How does a small protein grip a surface where oily side chains sit beside charged ones? Covering the first is generally favorable, while burying the second without a partner is costly. That is the problem posed by this site on a transglycosylase SLT domain-containing protein from a flowering plant (Magnoliopsida).

The target, possibly one domain of the full protein: MQAVADIIVSRHFASKGIRPALLSALAEMSSMRFLDGIGPGSGIMGIPYQTALWLNKDIGFKAYKVKAMEDLSNPFLSMYFGTAYVSWLSQYEGRERTDEFVVQAYLRGPDNVNIQETGPLWVKFQRIVPSYEDLKKMNEGNCTIL

The starting 76-residue minibinder: SLARARRVNAQARRLLREMMAVAKAGGATEGKIRRYKRKLAALRRSGVVSQLMLGALQFVIMFNTWDYNYRKAEAQ

Backbone model:
Amino acid sequence: MQAVADIIVSRHFASKGIRPALLSALAEMSSMRFLDGIGPGSGIMGIPYQTALWLNKDIGFKAYKVKAMEDLSNPFLSMYFGTAYVSWLSQYEGRERTDEFVVQAYLRGPDNVNIQETGPLWVKFQRIVPSYEDLKKMNEGNCTIL
Amino acid sequence: SLARARRVNAQARRLLREMMAVAKAGGATEGKIRRYKRKLAALRRSGVVSQLMLGALQFVIMFNTWDYNYRKAEAQ
């Protein structure tokens, strides 16, 4: 998961400043919300098919195509379109947005971000993301802690 | 021996780094993928590489294979 996030960011989103650890944390959090009636996200990033299709067709994220819901079971496509959505949210309404907004908007929709309802999602993200930052350091430095 | 385990794990880390770089550049070829699969098989047979590292190597091979096939199909 972390390796795929690193590859996708480096290859297709290098100029956007998106942390692979952020994507890994969103994947973990997205896997926990698919039962709450929003409709299941597809694949490891939990991105809905209609969102991926809209990003592909209307917004113009076209490095890969999505033609059917089943395509998003592919972890590579799920990561690509999940990352595309993060990129789009970071400039929501033509404004540069913080990670605090982006994380909440990714999970609940950009029009549903508020401190009482979605603020706990940001707190949970902040607890999760350091472990993925540690994994990135281990992979790059080949650090072995005994 | 510890020396052998160190050498084999250094090989594993080097392979991961190369495959990641190839994946980031979109440079996978059929020949590279065959070579990566052979190297992974040898690392697995060595018995001194962790399941976590072997899983990571396998996953990056899967990405490079999928990406190669995707690029090949698009060129047609």
């Amino acid at each position: 998961m972390q390796a795929v996030a690193d590859i996708i960011v480096s290859r297709h989103f290098a100029s956007k400043g998106i942390r692979p650890a952020l994507l890994s944390a969103l994947a973990e959090m997205s896997s926990m919300r698919f039962l709450d009636g929003i409709g299941p996200g597809s694949g490891i990033m939990g991105i809905p098919y209609q969102t991926a299709l809209w990003l592909n067709k209307d917004i113009g994220f076209k490095a890969y195509k999505v033609k059917a819901m089943e395509d998003l079971s592919n972890p590579f496509l799920s990561m690509y379109f999940g990352t595309a959505y993060v990129s789009w949210l970071s400039q929501y309404e033509g404004r540069e947005r913080t990670d605090e907004f982006v994380v909440q908007a990714y999970l609940r929709g950009p029009d549903n971000v508020n401190i009482q309802e979605t603020g706990p999602l940001w707190v949970k993200f902040q607890r999760i993301v350091p472990s993925y930052e540690d994994l990135k350091k281990m992979n790059e430095g080949n650090c072995t802690i005994l | 021996s510890l020396a052998r385990a160190r050498r084999v794990n250094a090989q594993a880390r080097r392979l991961l780094r190369e495959m990641m770089a190839v994946a980031k550049a979109g440079g996978a070829t059929e020949g590279k993928i065959r070579r990566y699969k052979r190297k992974l098989a040898a690392l697995r047979r060595s018995g001194v590489v962790s399941q976590l590292m072997l899983g990571a190597l396998q996953f990056v091979i899967m990405f490079n294979t999928w990406d190669y096939n995707y690029r090949k199909a698009e060129a047609q």

All structures and outcomes here come from computer prediction, and real binding may differ. Each candidate makes replacements in the binder and is compared with the parent sequence, the best design up to that point.

Up, down, or flat: binding after F63H? Phe63, on binder helix 3, rests against target Ile7 and Phe76.

Prediction: Sharply down. The candidate finds no reliable placement on the target, probably because the smaller, polar histidine ring suits this oily patch poorly.

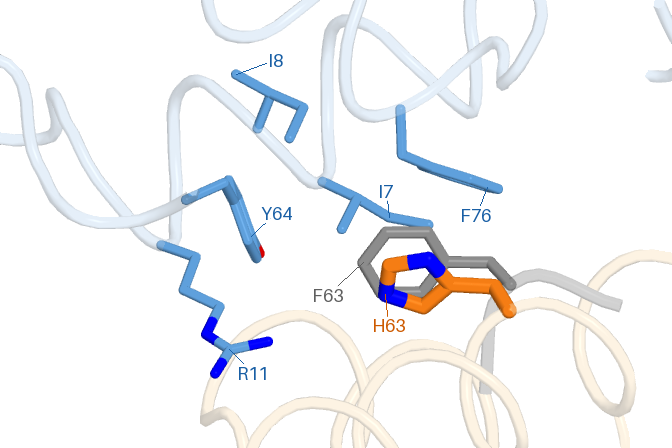
F63H near target Ile7, Ile8 and Phe76, with the old side chain gray, the new one orange and target residues blue. These views use one predicted model apiece and draw its polar contacts as dashes; some don't hold up in repeat predictions, and the text doesn't count them.

What is your best estimate: does R71Y strengthen, weaken or preserve binding? Arg71, on helix 3, lies near the equally positive target Arg11.

Prediction: It strengthens binding and enters the parent sequence. Tyr71 lies against target Tyr64 and hydrogen-bonds to the backbone of target Ala63, while binder Glu74 gains a salt bridge to target Lys65. A repulsion seems to have been traded for useful contacts.

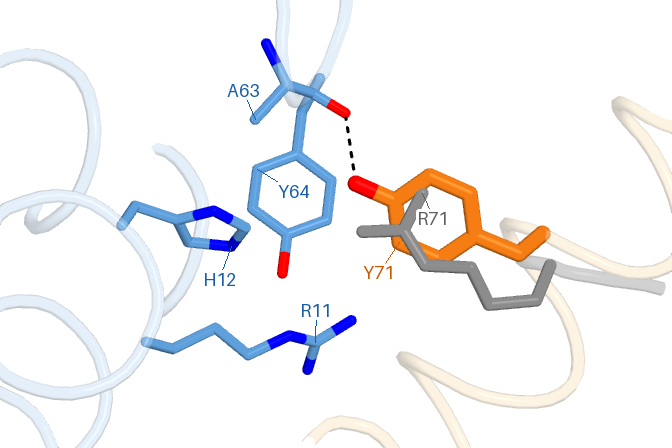
R71Y near target Arg11, Ala63 and Tyr64.

How would L16F change engagement with the target? Leu16, on helix 1, has no lasting contact there.

Prediction: Engagement is about unchanged, and leucine stays. Phenylalanine finds no stable partner either.

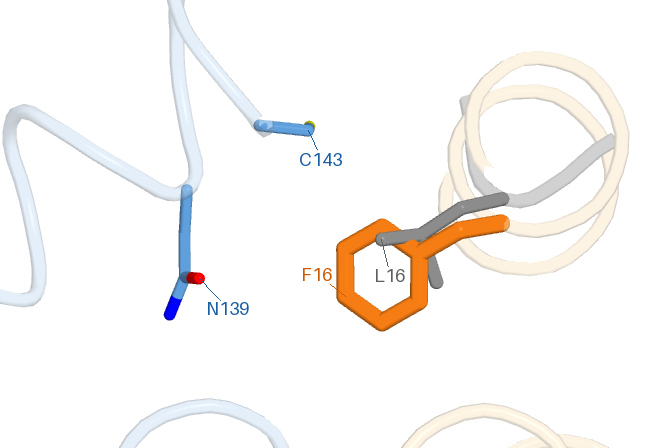
L16F near target Asn139 and Cys143.

Up, down, or flat after W66F? Trp66, on helix 3, covers target Tyr64, Asn74, Phe76 and Leu77.

Prediction: Up, and the replacement is carried forward. Phe66 touches the same residues. Binder Phe59 now reaches target Ala3 and Ile7, and binder Phe63 reaches target Arg11, although binder Ala23 and Lys24 lose polar links. The smaller ring may let helix 3 settle more snugly.

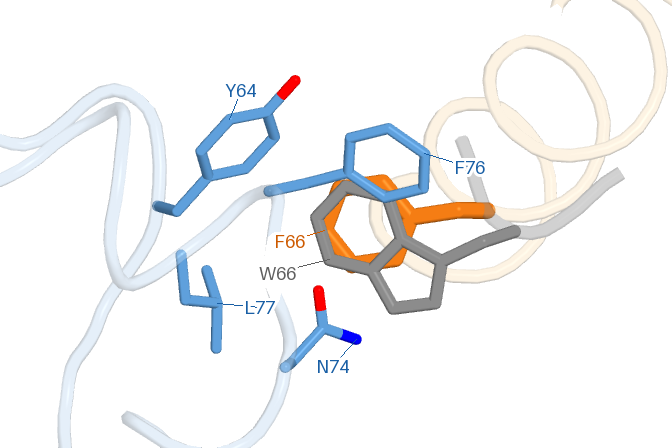
W66F among target Tyr64, Asn74, Phe76 and Leu77.

Would you expect R13I to strengthen, weaken or preserve binding? Arg13, on helix 1, only grazes target Asn142.

Prediction: It weakens binding greatly, leaving no dependable arrangement of the complex. So faint a contact does not explain the loss.

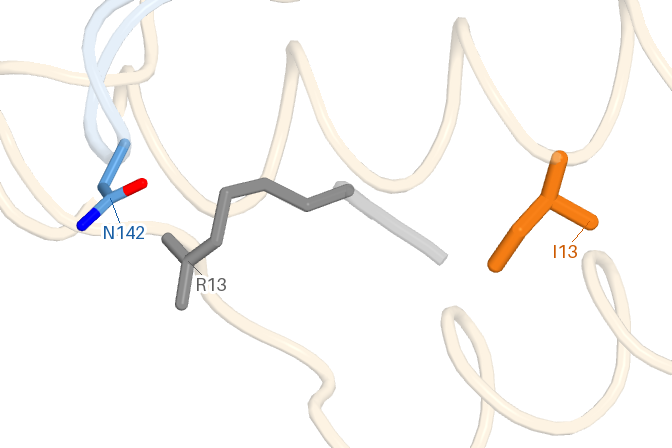
R13I, laid onto the parent's pose, near target Asn142.

What would A23D do to engagement? Ala23, on helix 1, nestles against target Ile7.

Prediction: It weakens engagement severely, and the binder has no convincing position. A carboxylate pressed against isoleucine would probably shed water with little in return.

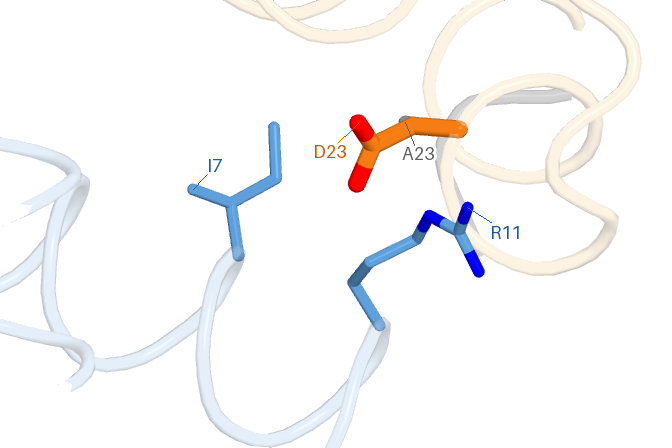
A23D, laid onto the parent's pose, near target Ile7 and Arg11.

Up, down, or flat after L52A? Leu52, on helix 3, holds no steady contact with the target.

Prediction: Flat, so the parent sequence stands. Alanine makes none either, suggesting that this side chain contributes little.

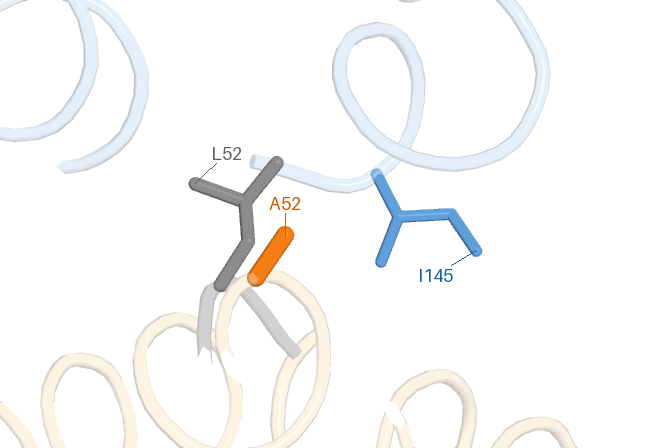
L52A near target Ile145.

Does E74K strengthen, weaken or preserve binding? Glu74, on helix 3, leans on target Lys65 and forms a salt bridge with it.

Prediction: It weakens binding, by this estimate. Lys74 merely brushes target Lys62. The likely cost is losing the bridge and bringing positive charge to a lysine-rich edge.

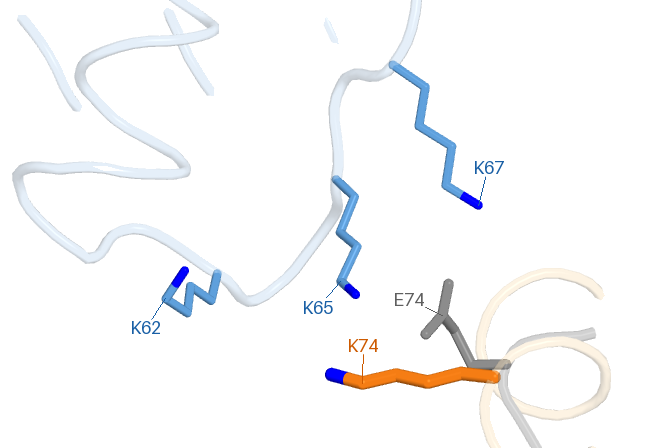
E74K near target Lys62, Lys65 and Lys67.

How would Y70L alter engagement? Tyr70, on helix 3, meets target Tyr64 and hydrogen-bonds to the backbone of target Lys65.

Prediction: It weakens engagement greatly. Leucine still touches target Tyr64 but cannot make the hydrogen bond. The binder shifts, gaining some helix 1 contacts while its Phe59 leaves target Ala3, Ile7 and Phe76. The tyrosine probably helps hold helix 3 in register.

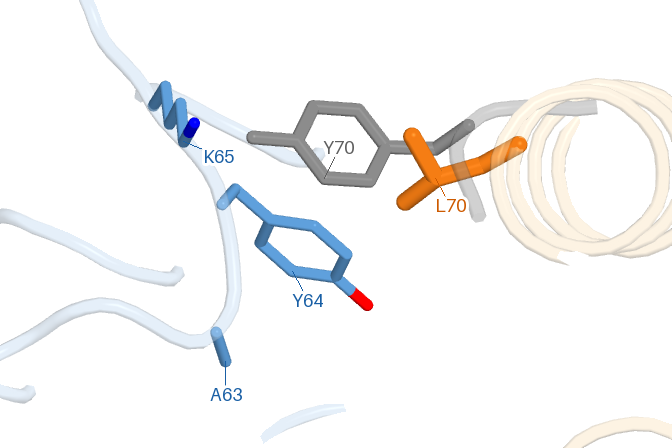
Y70L near target Ala63, Tyr64 and Lys65.

Up, down, or flat after A23L? Again the starting point is alanine against target Ile7.

Prediction: Far down, with no trustworthy placement. Leucine is suitably oily, so its reach is the likelier problem where the helices come close.

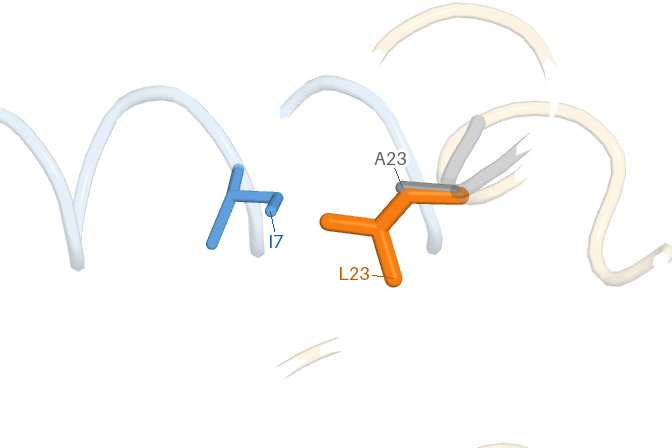
A23L, laid onto the parent's pose, beside target Ile7.

What is your estimate for L52I+F59I+F66N: stronger, weaker or preserved binding? Leu52 has no regular partner, Phe59 covers target Ala3, Val4, Ile7 and Phe76, and Phe66 covers target Tyr64, Asn74, Phe76 and Leu77.

Prediction: Much weaker, and no credible complex emerges. Removing both aromatic rings plausibly strips the hydrophobic core of the interface, though the blame cannot be divided among the replacements.

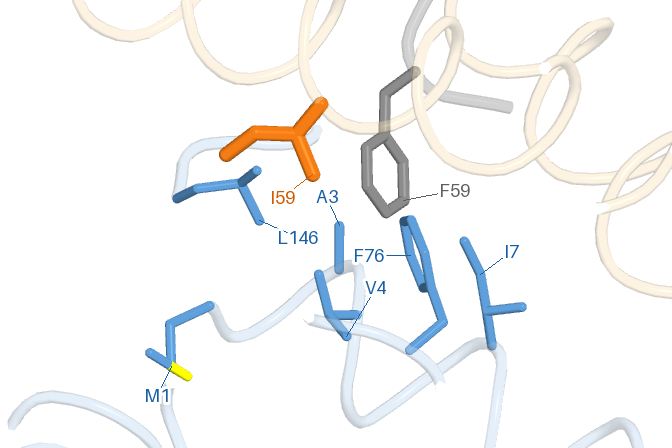
F59I near target Ala3, Val4, Ile7 and Phe76.

How would D67Q affect engagement? Asp67, on helix 3, forms a salt bridge with target Arg11 and a hydrogen bond with target Tyr64.

Prediction: It leaves engagement much the same, and aspartate remains. Glutamine hydrogen-bonds to both partners, so polar bonding seems to matter more here than charge.

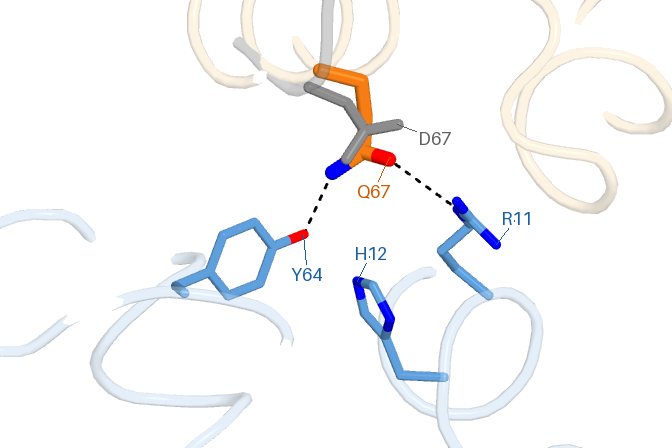
D67Q near target Arg11 and Tyr64.

Up, down, or flat after A23V? The alanine's partner is still target Ile7.

Prediction: Flat, and it is not adopted. Valine touches target Ile7 and Arg11 and makes a backbone hydrogen bond with the latter. Shorter than leucine and uncharged, it apparently fits without adding much.

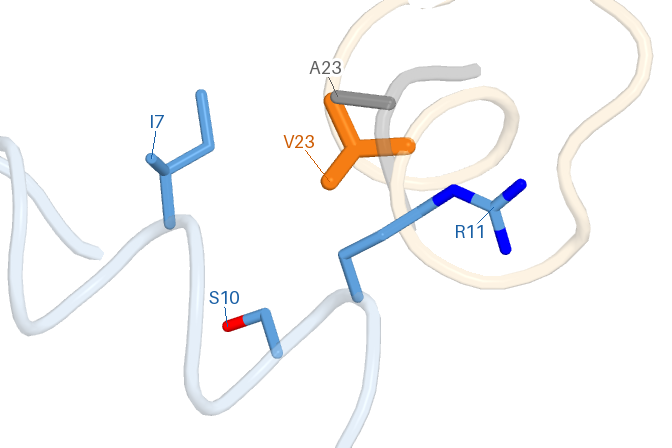
A23V near target Ile7, Ser10 and Arg11.

Should Y71D strengthen, weaken or preserve binding? Tyr71 rests on target Tyr64 and bonds to the backbone of target Ala63.

Prediction: It weakens binding greatly. Aspartate holds no lasting contact, and binder Asp67 loses its bond to target Tyr64, though helix 1 regains polar links. Tyrosine's advantage therefore seems to go beyond removing a positive charge.

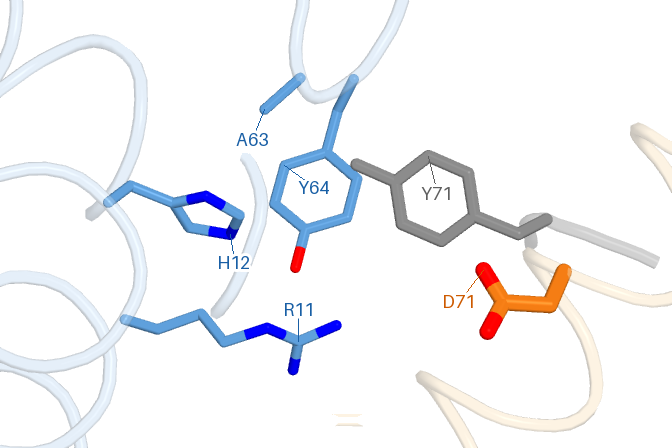
Y71D near target Arg11, Ala63 and Tyr64.

How would G26Y change engagement? Gly26, in the loop after helix 1, just skims target Arg11.

Prediction: It weakens engagement sharply. Tyrosine does lie against target Arg11 and His12, while binder Glu74 loses its packing against target Lys65. The contacts hardly explain so large a drop; perhaps the turn needs glycine's flexibility.

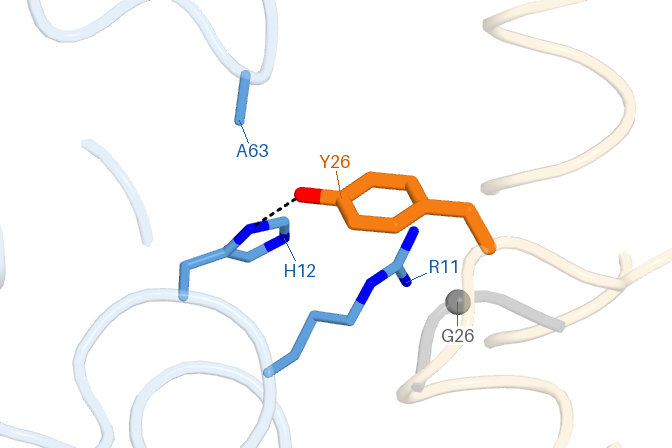
G26Y near target Arg11 and His12.

Up, down, or flat after G27N+L52A+Y71R? Gly27, in the loop, and Leu52 lack steady partners, while Tyr71 engages target Ala63 and Tyr64.

Prediction: Down. Asn27 and Ala52 find no partners, and Arg71 again sits near target Arg11. Undoing the earlier gain at 71 is the likeliest cause, since L52A alone is neutral, but G27N is untested by itself.

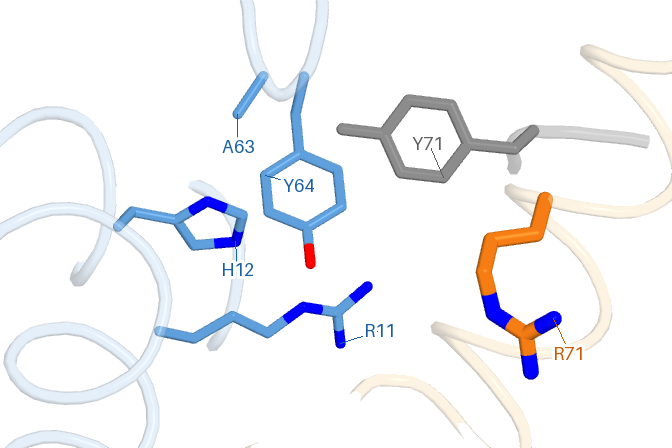
Y71R near target Arg11, Ala63 and Tyr64.

Would A23G+M53F+A56E strengthen, weaken or preserve binding? Ala23 touches target Ile7, while Met53 and Ala56, on helix 3, have no consistent contacts.

Prediction: It strengthens binding, and all three join the parent sequence. Glu56 hydrogen-bonds to target Asn139 and the backbone of target Met1 and Ala3. Gly23 makes a backbone hydrogen bond with target Arg11, and Phe53 grazes target Asn139. The binder shifts, bringing its Met20 onto target Ala3 and Asp6 while its Phe59 and Phe63 give up some contacts. Glutamate suits the free backbone NH groups at the start of a helix, but no replacement can be credited alone.

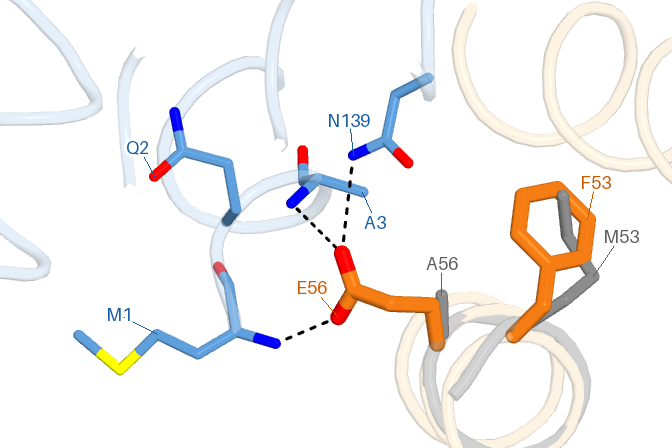
A56E and M53F near target Met1, Ala3 and Asn139, with the old binder laid onto the new pose.

What would M20Q do to engagement? Met20, on helix 1, lies across target Ala3, Asp6 and Ile7.

Prediction: It leaves engagement about level, so methionine stays. Glutamine still touches target Ala3 and Ile7 and hydrogen-bonds to target Asp6 and the Ala3 backbone. Those bonds may just repay the cost of burying an amide.

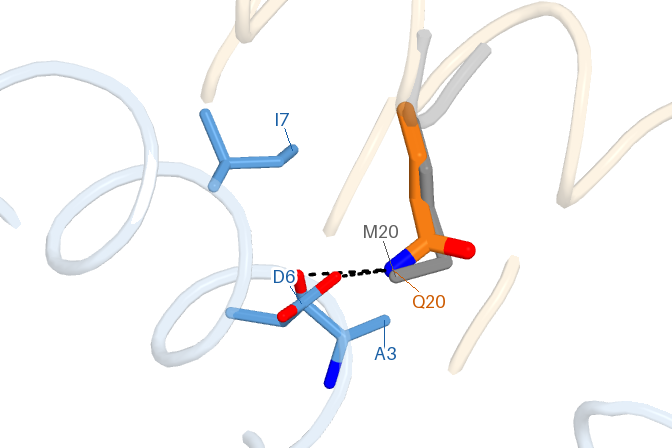
M20Q near target Ala3, Asp6 and Ile7.

Up, down, or flat after R17Y+F63Y+F66V? Arg17, on helix 1, brushes target Asn139 and Glu140. Phe63 covers target Val4, Ile7, Ile8 and Phe76, and Phe66 covers target Tyr64, Asn74, Phe76 and Leu77.

Prediction: Down. Tyr17 remains peripheral, and Tyr63 keeps its packing and adds a hydrogen bond to target Arg11, but Val66 retains only target Phe76. That lost coverage is a plausible cause, though it is not isolated.

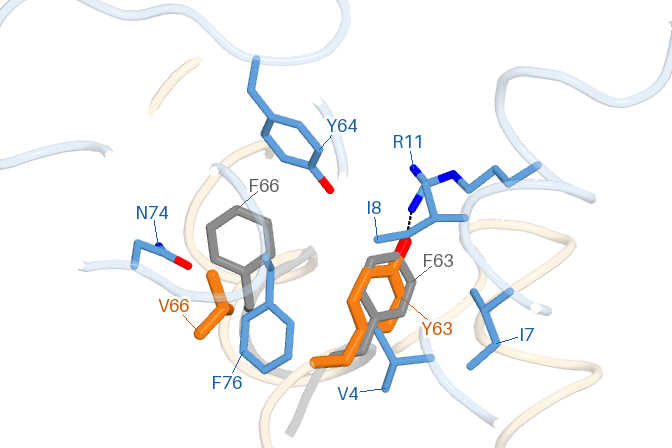
F63Y and F66V near target Ile7, Arg11, Tyr64 and Phe76.

The best design thus carries A23G+M53F+A56E+W66F+R71Y. It is predicted to bind far better than the start, and its interface is modelled with confidence.

Its sequence: SLARARRVNAQARRLLREMMAVGKAGGATEGKIRRYKRKLAALRRSGVVSQLFLGELQFVIMFNTFDYNYYKAEAQ

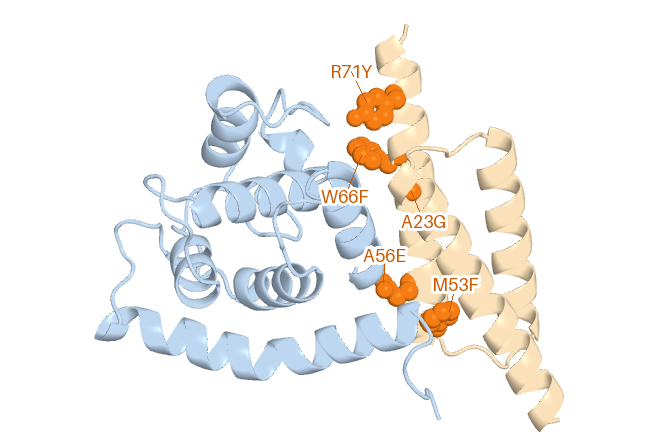
The final complex, with the target pale blue, the binder pale orange and side chains that differ from the start as orange spheres.

What, then, does this target want? The predictions favor phenylalanines at binder positions 59, 63 and 66, covering the oily surface around target Val4, Ile7, Phe76 and Leu77. They favor tyrosines at 70 and 71, which combine packing on target Tyr64 with hydrogen bonds to the target backbone. Around that core they favor aspartate or glutamine at 67 for target Arg11, glutamate at 74 for target Lys65 and, less certainly, glutamate at 56 for the start of the target's first helix.

On binder helix 1, methionine or glutamine serves at 20, Lys24 pairs with target Asp6, and 23 is best kept small and uncharged. The predictions argue against histidine at 63, arginine or aspartate at 71, lysine at 74, tyrosine in place of Gly26 and isoleucine in place of Arg13, however minor the contacts of those last two positions appear.